User: Which surface of the target, a YybH family protein from Pseudomonadota, does this nanobody cover?

Target: MNDHELAKAIERADQAINRRDLIALMDFYEEDATLVIEPGRFARGKKEIATAFEAIFDFFNQSLVVTQRDFHIIEGGGVALVVCNLKLTTEGKASSPVSMERQPTYVFRKSEDGGWRCLIDNSYGVDVLNMRRSMG

Starting nanobody: EVQLQASGGGLVQPGGSLRLSCAASGISLKHFTLSWYRQAPGKQREVVATIKVDGTTEYQDSVEGRFTISRDMAKNTVYLQMNSLKPEDTAVYFCNARFSILITVDYWGQGTQVTVSS

This is the structural model for those sequences.
Amino acid sequence: MNDHELAKAIERADQAINRRDLIALMDFYEEDATLVIEPGRFARGKKEIATAFEAIFDFFNQSLVVTQRDFHIIEGGGVALVVCNLKLTTEGKASSPVSMERQPTYVFRKSEDGGWRCLIDNSYGVDVLNMRRSMG
Amino acid sequence: EVQLQASGGGLVQPGGSLRLSCAASGISLKHFTLSWYRQAPGKQREVVATIKVDGTTEYQDSVEGRFTISRDMAKNTVYLQMNSLKPEDTAVYFCNARFSILITVDYWGQGTQVTVSS
Repeated sequence: MNDHELAKAIERADQAINRRDLIALMDFYEEDATLVIEPGRFARGKKEIATAFEAIFDFFNQSLVVTQRDFHIIEGGGVALVVCNLKLTTEGKASSPVSMERQPTYVFRKSEDGGWRCLIDNSYGVDVLNMRRSMG
Repeated sequence: EVQLQASGGGLVQPGGSLRLSCAASGISLKHFTLSWYRQAPGKQREVVATIKVDGTTEYQDSVEGRFTISRDMAKNTVYLQMNSLKPEDTAVYFCNARFSILITVDYWGQGTQVTVSS
């Protein structure tokens, strides 16, 4: 287990996701954060990000489970780049069962209170280079 | 089990109208981007109309002004109203429901034949 505070922050976000706690999850993000919904499409700001998570929780009938590990953290200039392994699975009854792995990239910004909040959440990592997916 | 049931096709004269319906079971369409595609014999399947989760619509140039996509979430159904039909609109029409929030899943209905002929 990586003891870096950013690894712990991501693990707390996963726990919030896994218990469907959107209030706790929104504390992970900056007010002006961007979530990559799919290559070329974004949720901007906490309101849109919360809406995106509501939609994915509903899609999986509240059965989505996320875990992240193998954190690689590069700090510079009050920001941090994090690359890690993400596993998405479904437990219980889901309309579209999933078991998949991704290698997301995150950008965190250190806030005035000394804590880190996510500014860019890109769960697709380098797969954003596949521009044809968003065009159909 | 998730199913999309497309219906409403048929034979119609040029200038006529048809309304296609696509009812979903096993999943709510609330968070899906919904589209109608068509495929004429020997052609590639092409998108003709899309309605996004926020209600924004997009149309292929050749059908804009003649076709209208709509949805009724109480009936879990997406529609395609096709007016002023032309012979070139002859195709098998397919509905598609795409969920693209942090994962991508597509569901496809079985085709319904639209034939525009004298």

Advisor: It covers a largely hydrophobic helix face, including the target's A52, A55, I56, F59 and F60, and the neighbouring strand around I37. The binder's CDR3 reaches both, while CDR1 meets the helix. Numbering is sequential along each chain. All structures and binding changes here are a model's predictions, not observations.

User: With this binder as the reference, what do K30L and L102P do?

Advisor: Together they are predicted to be very harmful. K30 forms a salt bridge with the target's D58, while L102 touches its I56 and hydrogen-bonds, backbone to backbone, with its I37. The variant has no reliable placement, and either substitution could be responsible.

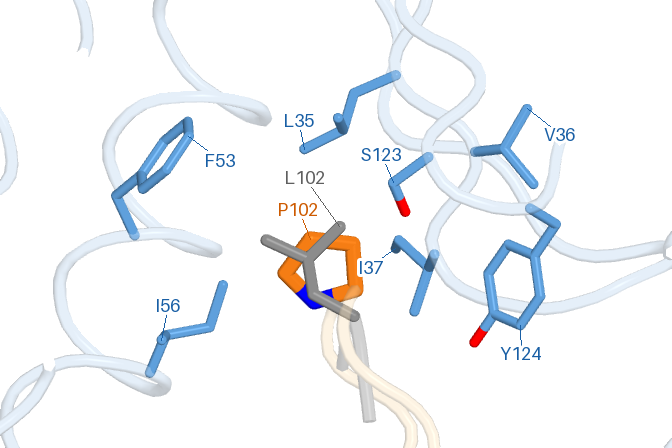
L102P near the target's I37 and I56, with the old side chain gray, the new one orange and target residues blue. Only one of the repeated predictions is pictured each time, with dashes for its possible hydrogen bonds; the description keeps to bonds found in a majority of the models.

User: What about F99Y?

Advisor: This is also predicted to be very harmful. F99 rests against the target's A55, I56 and F59, and with tyrosine the complex cannot be modelled dependably. The added hydroxyl may suit that nonpolar patch poorly.

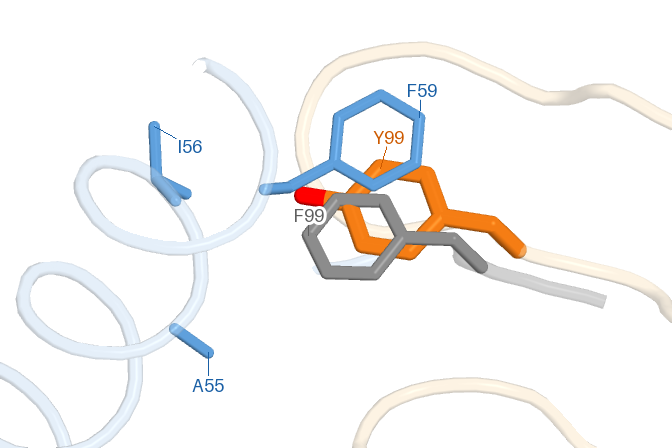
F99Y beside the target's A55, I56 and F59.

User: And I101M with L102Q?

Advisor: The pair is predicted to be harmless, without benefit, so the reference stays. Methionine keeps the target's I37 and A52 and adds A55 and I56. Glutamine loses the I56 contact but retains the backbone bond to I37 and adds hydrogen bonds, including to the target's R102 and S123. Gains and losses may cancel.

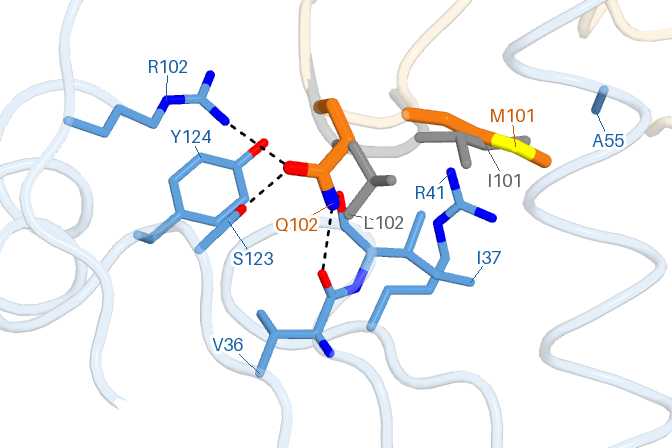
I101M and L102Q near the target's I37, R102 and S123.

User: How do I27S and V105L fare?

Advisor: They are predicted to be helpful and become part of the reference. Serine gives up most of isoleucine's contact with the target's F59, while leucine reaches F60 as well as F59. The binder's H31 gains F59, and its I103 trades F59 for L88. Better hydrophobic packing may contribute, but neither substitution is isolated.

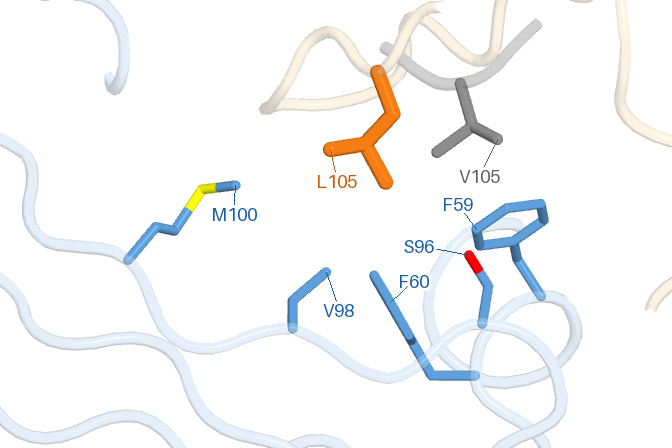
V105L beside the target's F59 and F60.

User: What happens with S100F and L102Y?

Advisor: The combination is predicted to be very harmful. Position 100 still touches the target's E38 but loses its backbone hydrogen bond to R41. Tyrosine keeps L35 and I56, loses F53, and reaches L88 and S123. Two added rings may crowd the loop, though their effects cannot be separated.

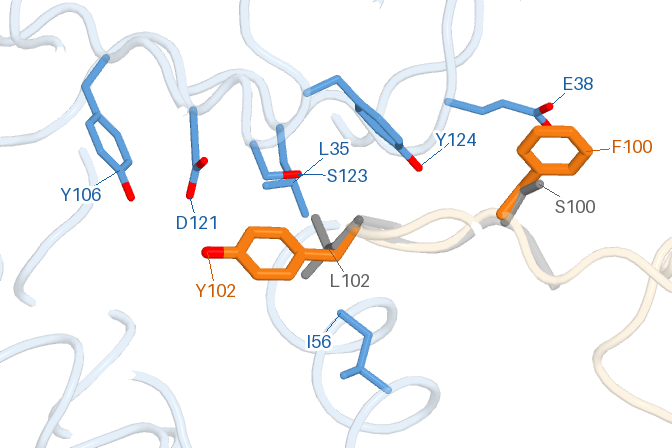
S100F and L102Y near the target's L35, E38 and I56.

User: What does L105F do?

Advisor: It is predicted to be harmful. The ring keeps the target's F59 and F60 and adds S96 and V98, but the binder's residues 102 to 104 lose hydrogen bonds to the target's S123 and Y124. The extra bulk probably shifts CDR3.

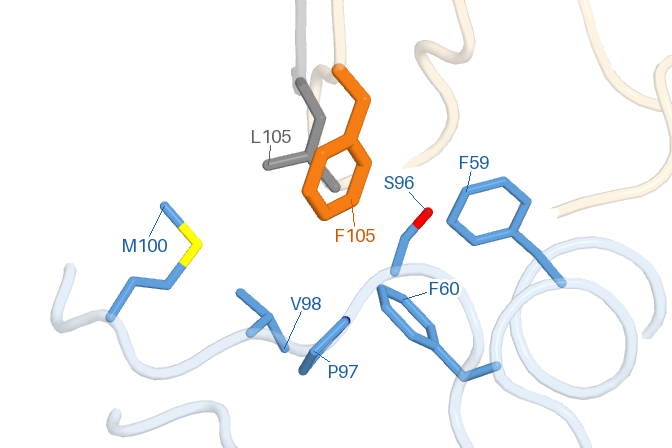
L105F among the target's F59, F60, S96 and V98.

User: And L102P alone?

Advisor: Even alone, it is predicted to be very harmful, leaving the binder's placement uncertain. Leucine fits against the target's L35, F53 and I56 while its backbone pairs with I37. Proline has no amide hydrogen and restricts the backbone, which likely disrupts that pairing.

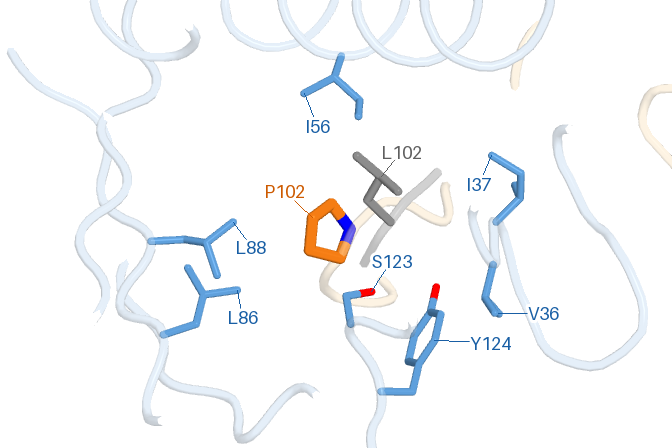
L102P near the target's I37, I56 and S123.

User: Does G26D matter?

Advisor: It is predicted to be neutral and is not kept. Glycine only grazes the target's S95 and S96, and aspartate grazes just S95, so this peripheral position seems to contribute little.

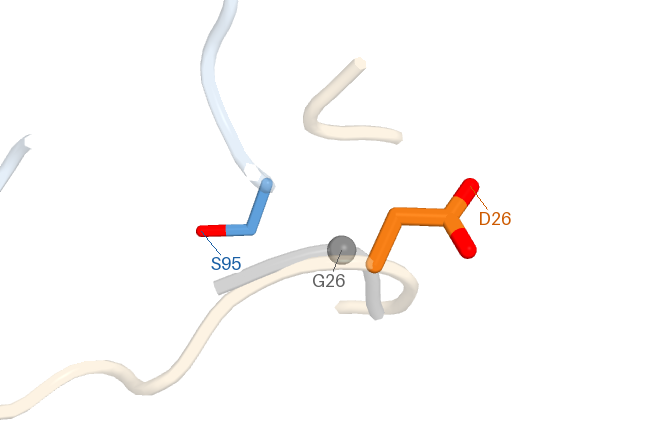
G26D beside the target's S95.

User: How about L102E?

Advisor: Glutamate is predicted to be very harmful. It still touches the target's L35 and I56, but loses F53 and the backbone pairing with I37. It also puts a negative charge in hydrophobic surroundings, close to the target's D121. Burial and repulsion could explain why it fares worse than the earlier glutamine variant.

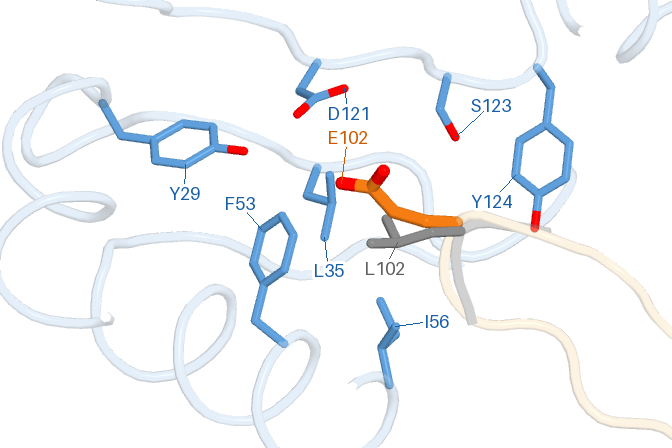
L102E near the target's L35, F53, I56 and D121.

User: What is the effect of I101H?

Advisor: The substitution is predicted to be harmful. Histidine keeps isoleucine's contacts with the target's I37 and A52 and adds A55. A flat, polar ring may fit these nonpolar neighbours less well.

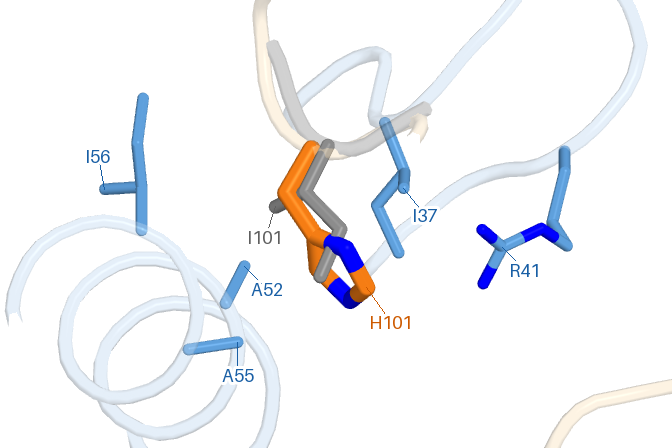
I101H beside the target's I37, A52 and A55.

User: And I101L?

Advisor: Leucine, too, is predicted to be harmful, although it likewise keeps the target's I37 and A52 and adds A55. The contacts don't explain this. Since leucine is as nonpolar as isoleucine, shape may matter here.

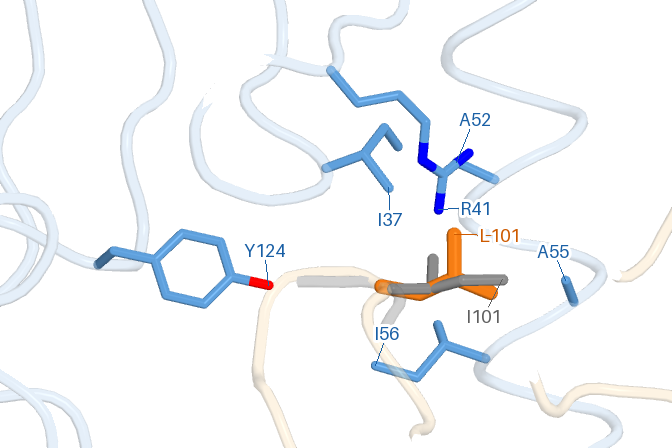
I101L near the target's I37, A52 and I56.

User: What about L102M?

Advisor: Methionine is predicted to be helpful and joins the reference. It preserves the contacts with the target's L35, F53 and I56 and the backbone bonds to I37 and S123, while also reaching A52. Its flexible, uncharged chain plausibly fills the pocket better without disturbing the backbone.

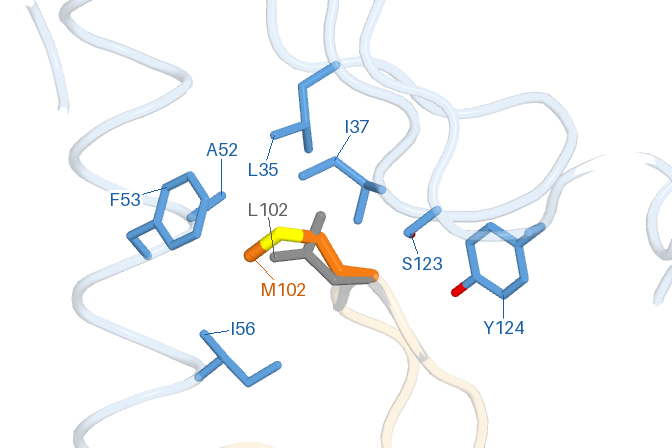
L102M among the target's L35, A52, F53 and I56.

User: How do E58K and M102P turn out?

Advisor: Together they are predicted to be very harmful. The binder's residue 58 moves from touching the target's G136 to touching and hydrogen-bonding with M135. Proline loses A52, F53 and the backbone pairing with I37. Given the earlier proline variants, it is the likelier cause, but the lysine's own effect is unknown.

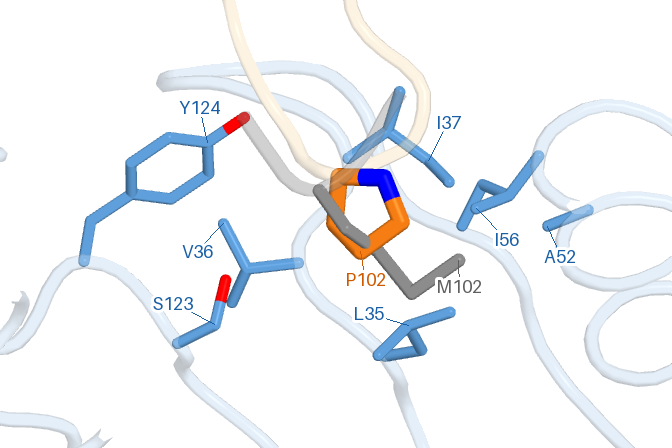
M102P near the target's L35, I37 and I56.

User: Does T33A change anything?

Advisor: It is predicted to be harmless but no help, and the reference keeps threonine. Neither side chain makes a lasting contact with the target.

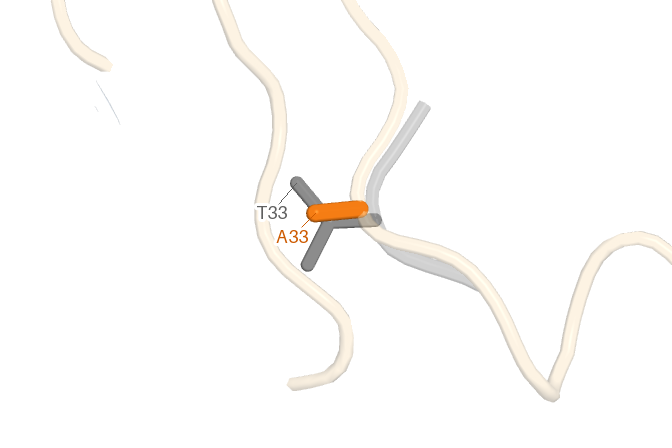
T33A, with no target residue close enough to draw.

User: And F32L?

Advisor: This one is predicted to be helpful and is carried forward. Both side chains touch the target's F59, and the binder's L105 loses its own F59 contact. The contacts leave the gain unexplained, though a smaller side chain might settle more easily there.

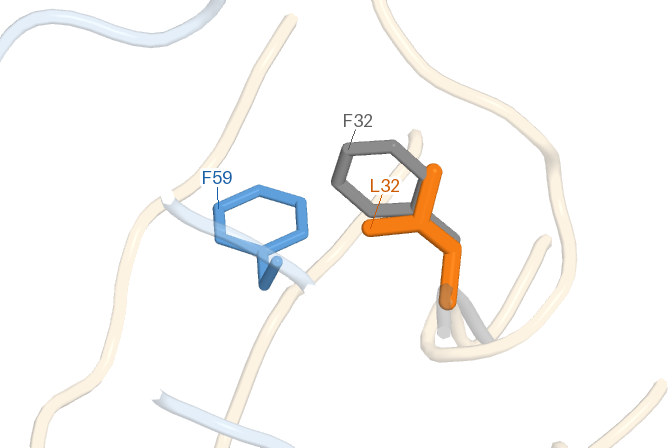
F32L beside the target's F59.

User: What does F99L do?

Advisor: The swap is predicted to be neutral, so phenylalanine stays. Leucine keeps the target's F59 and trades I56 for F60, while the binder's I101 shifts from I37 toward A55 and I56. Alongside the tyrosine result, this suggests that position 99 needs a nonpolar side chain, not necessarily a ring.

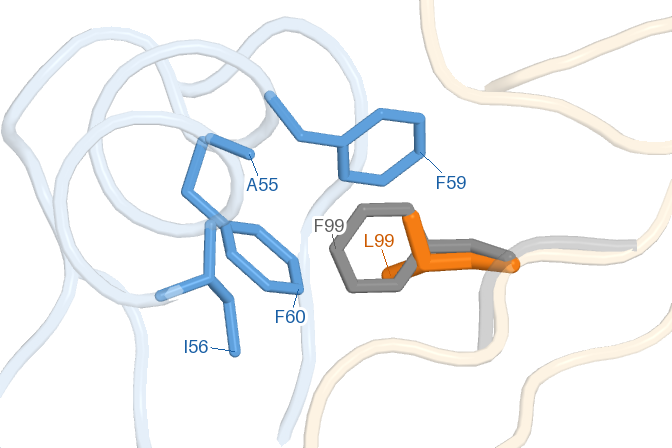
F99L near the target's I56, F59 and F60.

User: What about S100Y?

Advisor: Tyrosine is predicted to be harmful here. It keeps serine's contact with the target's E38 and backbone bond to R41, and adds S134, but the binder's T104 loses its hydrogen bond to the target's Y124. As in the S100F variant, a large ring may unsettle the loop.

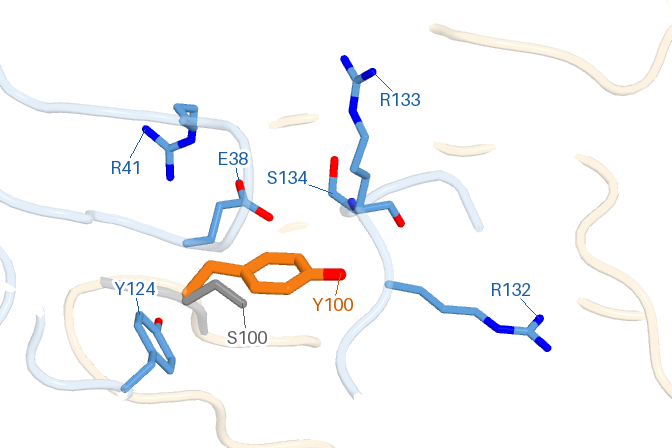
S100Y near the target's E38, R41 and S134.

User: Which design is best overall?

Advisor: The one carrying I27S, F32L, L102M and V105L. It is predicted to be a large improvement on the start, with a confidently modelled interface.

Final nanobody: EVQLQASGGGLVQPGGSLRLSCAASGSSLKHLTLSWYRQAPGKQREVVATIKVDGTTEYQDSVEGRFTISRDMAKNTVYLQMNSLKPEDTAVYFCNARFSIMITLDYWGQGTQVTVSS

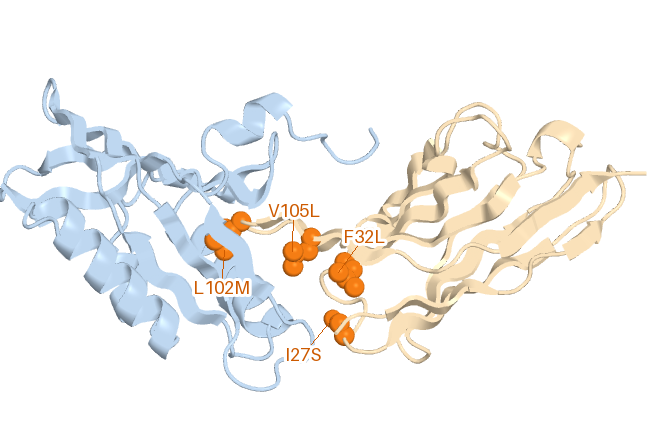
The final complex, with the target pale blue, the binder pale orange and side chains that differ from the start as orange spheres.

User: So what does this target want from a binder?

Advisor: The predictions favor a hydrophobic CDR3 whose backbone bonds to the target's I37, R41, S123 and Y124. Binder position 102 is central, and methionine suits it best among the residues tried, filling the pocket lined by the target's L35, A52, F53 and I56. Around it, they favor phenylalanine or leucine at 99, small serine at 100, isoleucine at 101 and leucine at 105. I103, never varied, touches the target's I56, F60, L88 and M100.

In CDR1, leucine is favored at 32, against the target's F59, while the binder's K30 and H31 retain polar bonds to the target's D58. Positions 26 and 33 tolerate the changes tried.

The predictions argue against proline or glutamate at 102, tyrosine at 99 or 100, histidine or leucine at 101, and phenylalanine at 105. Extra contacts are a poor guide, especially when they cost CDR3 its hydrogen bonds.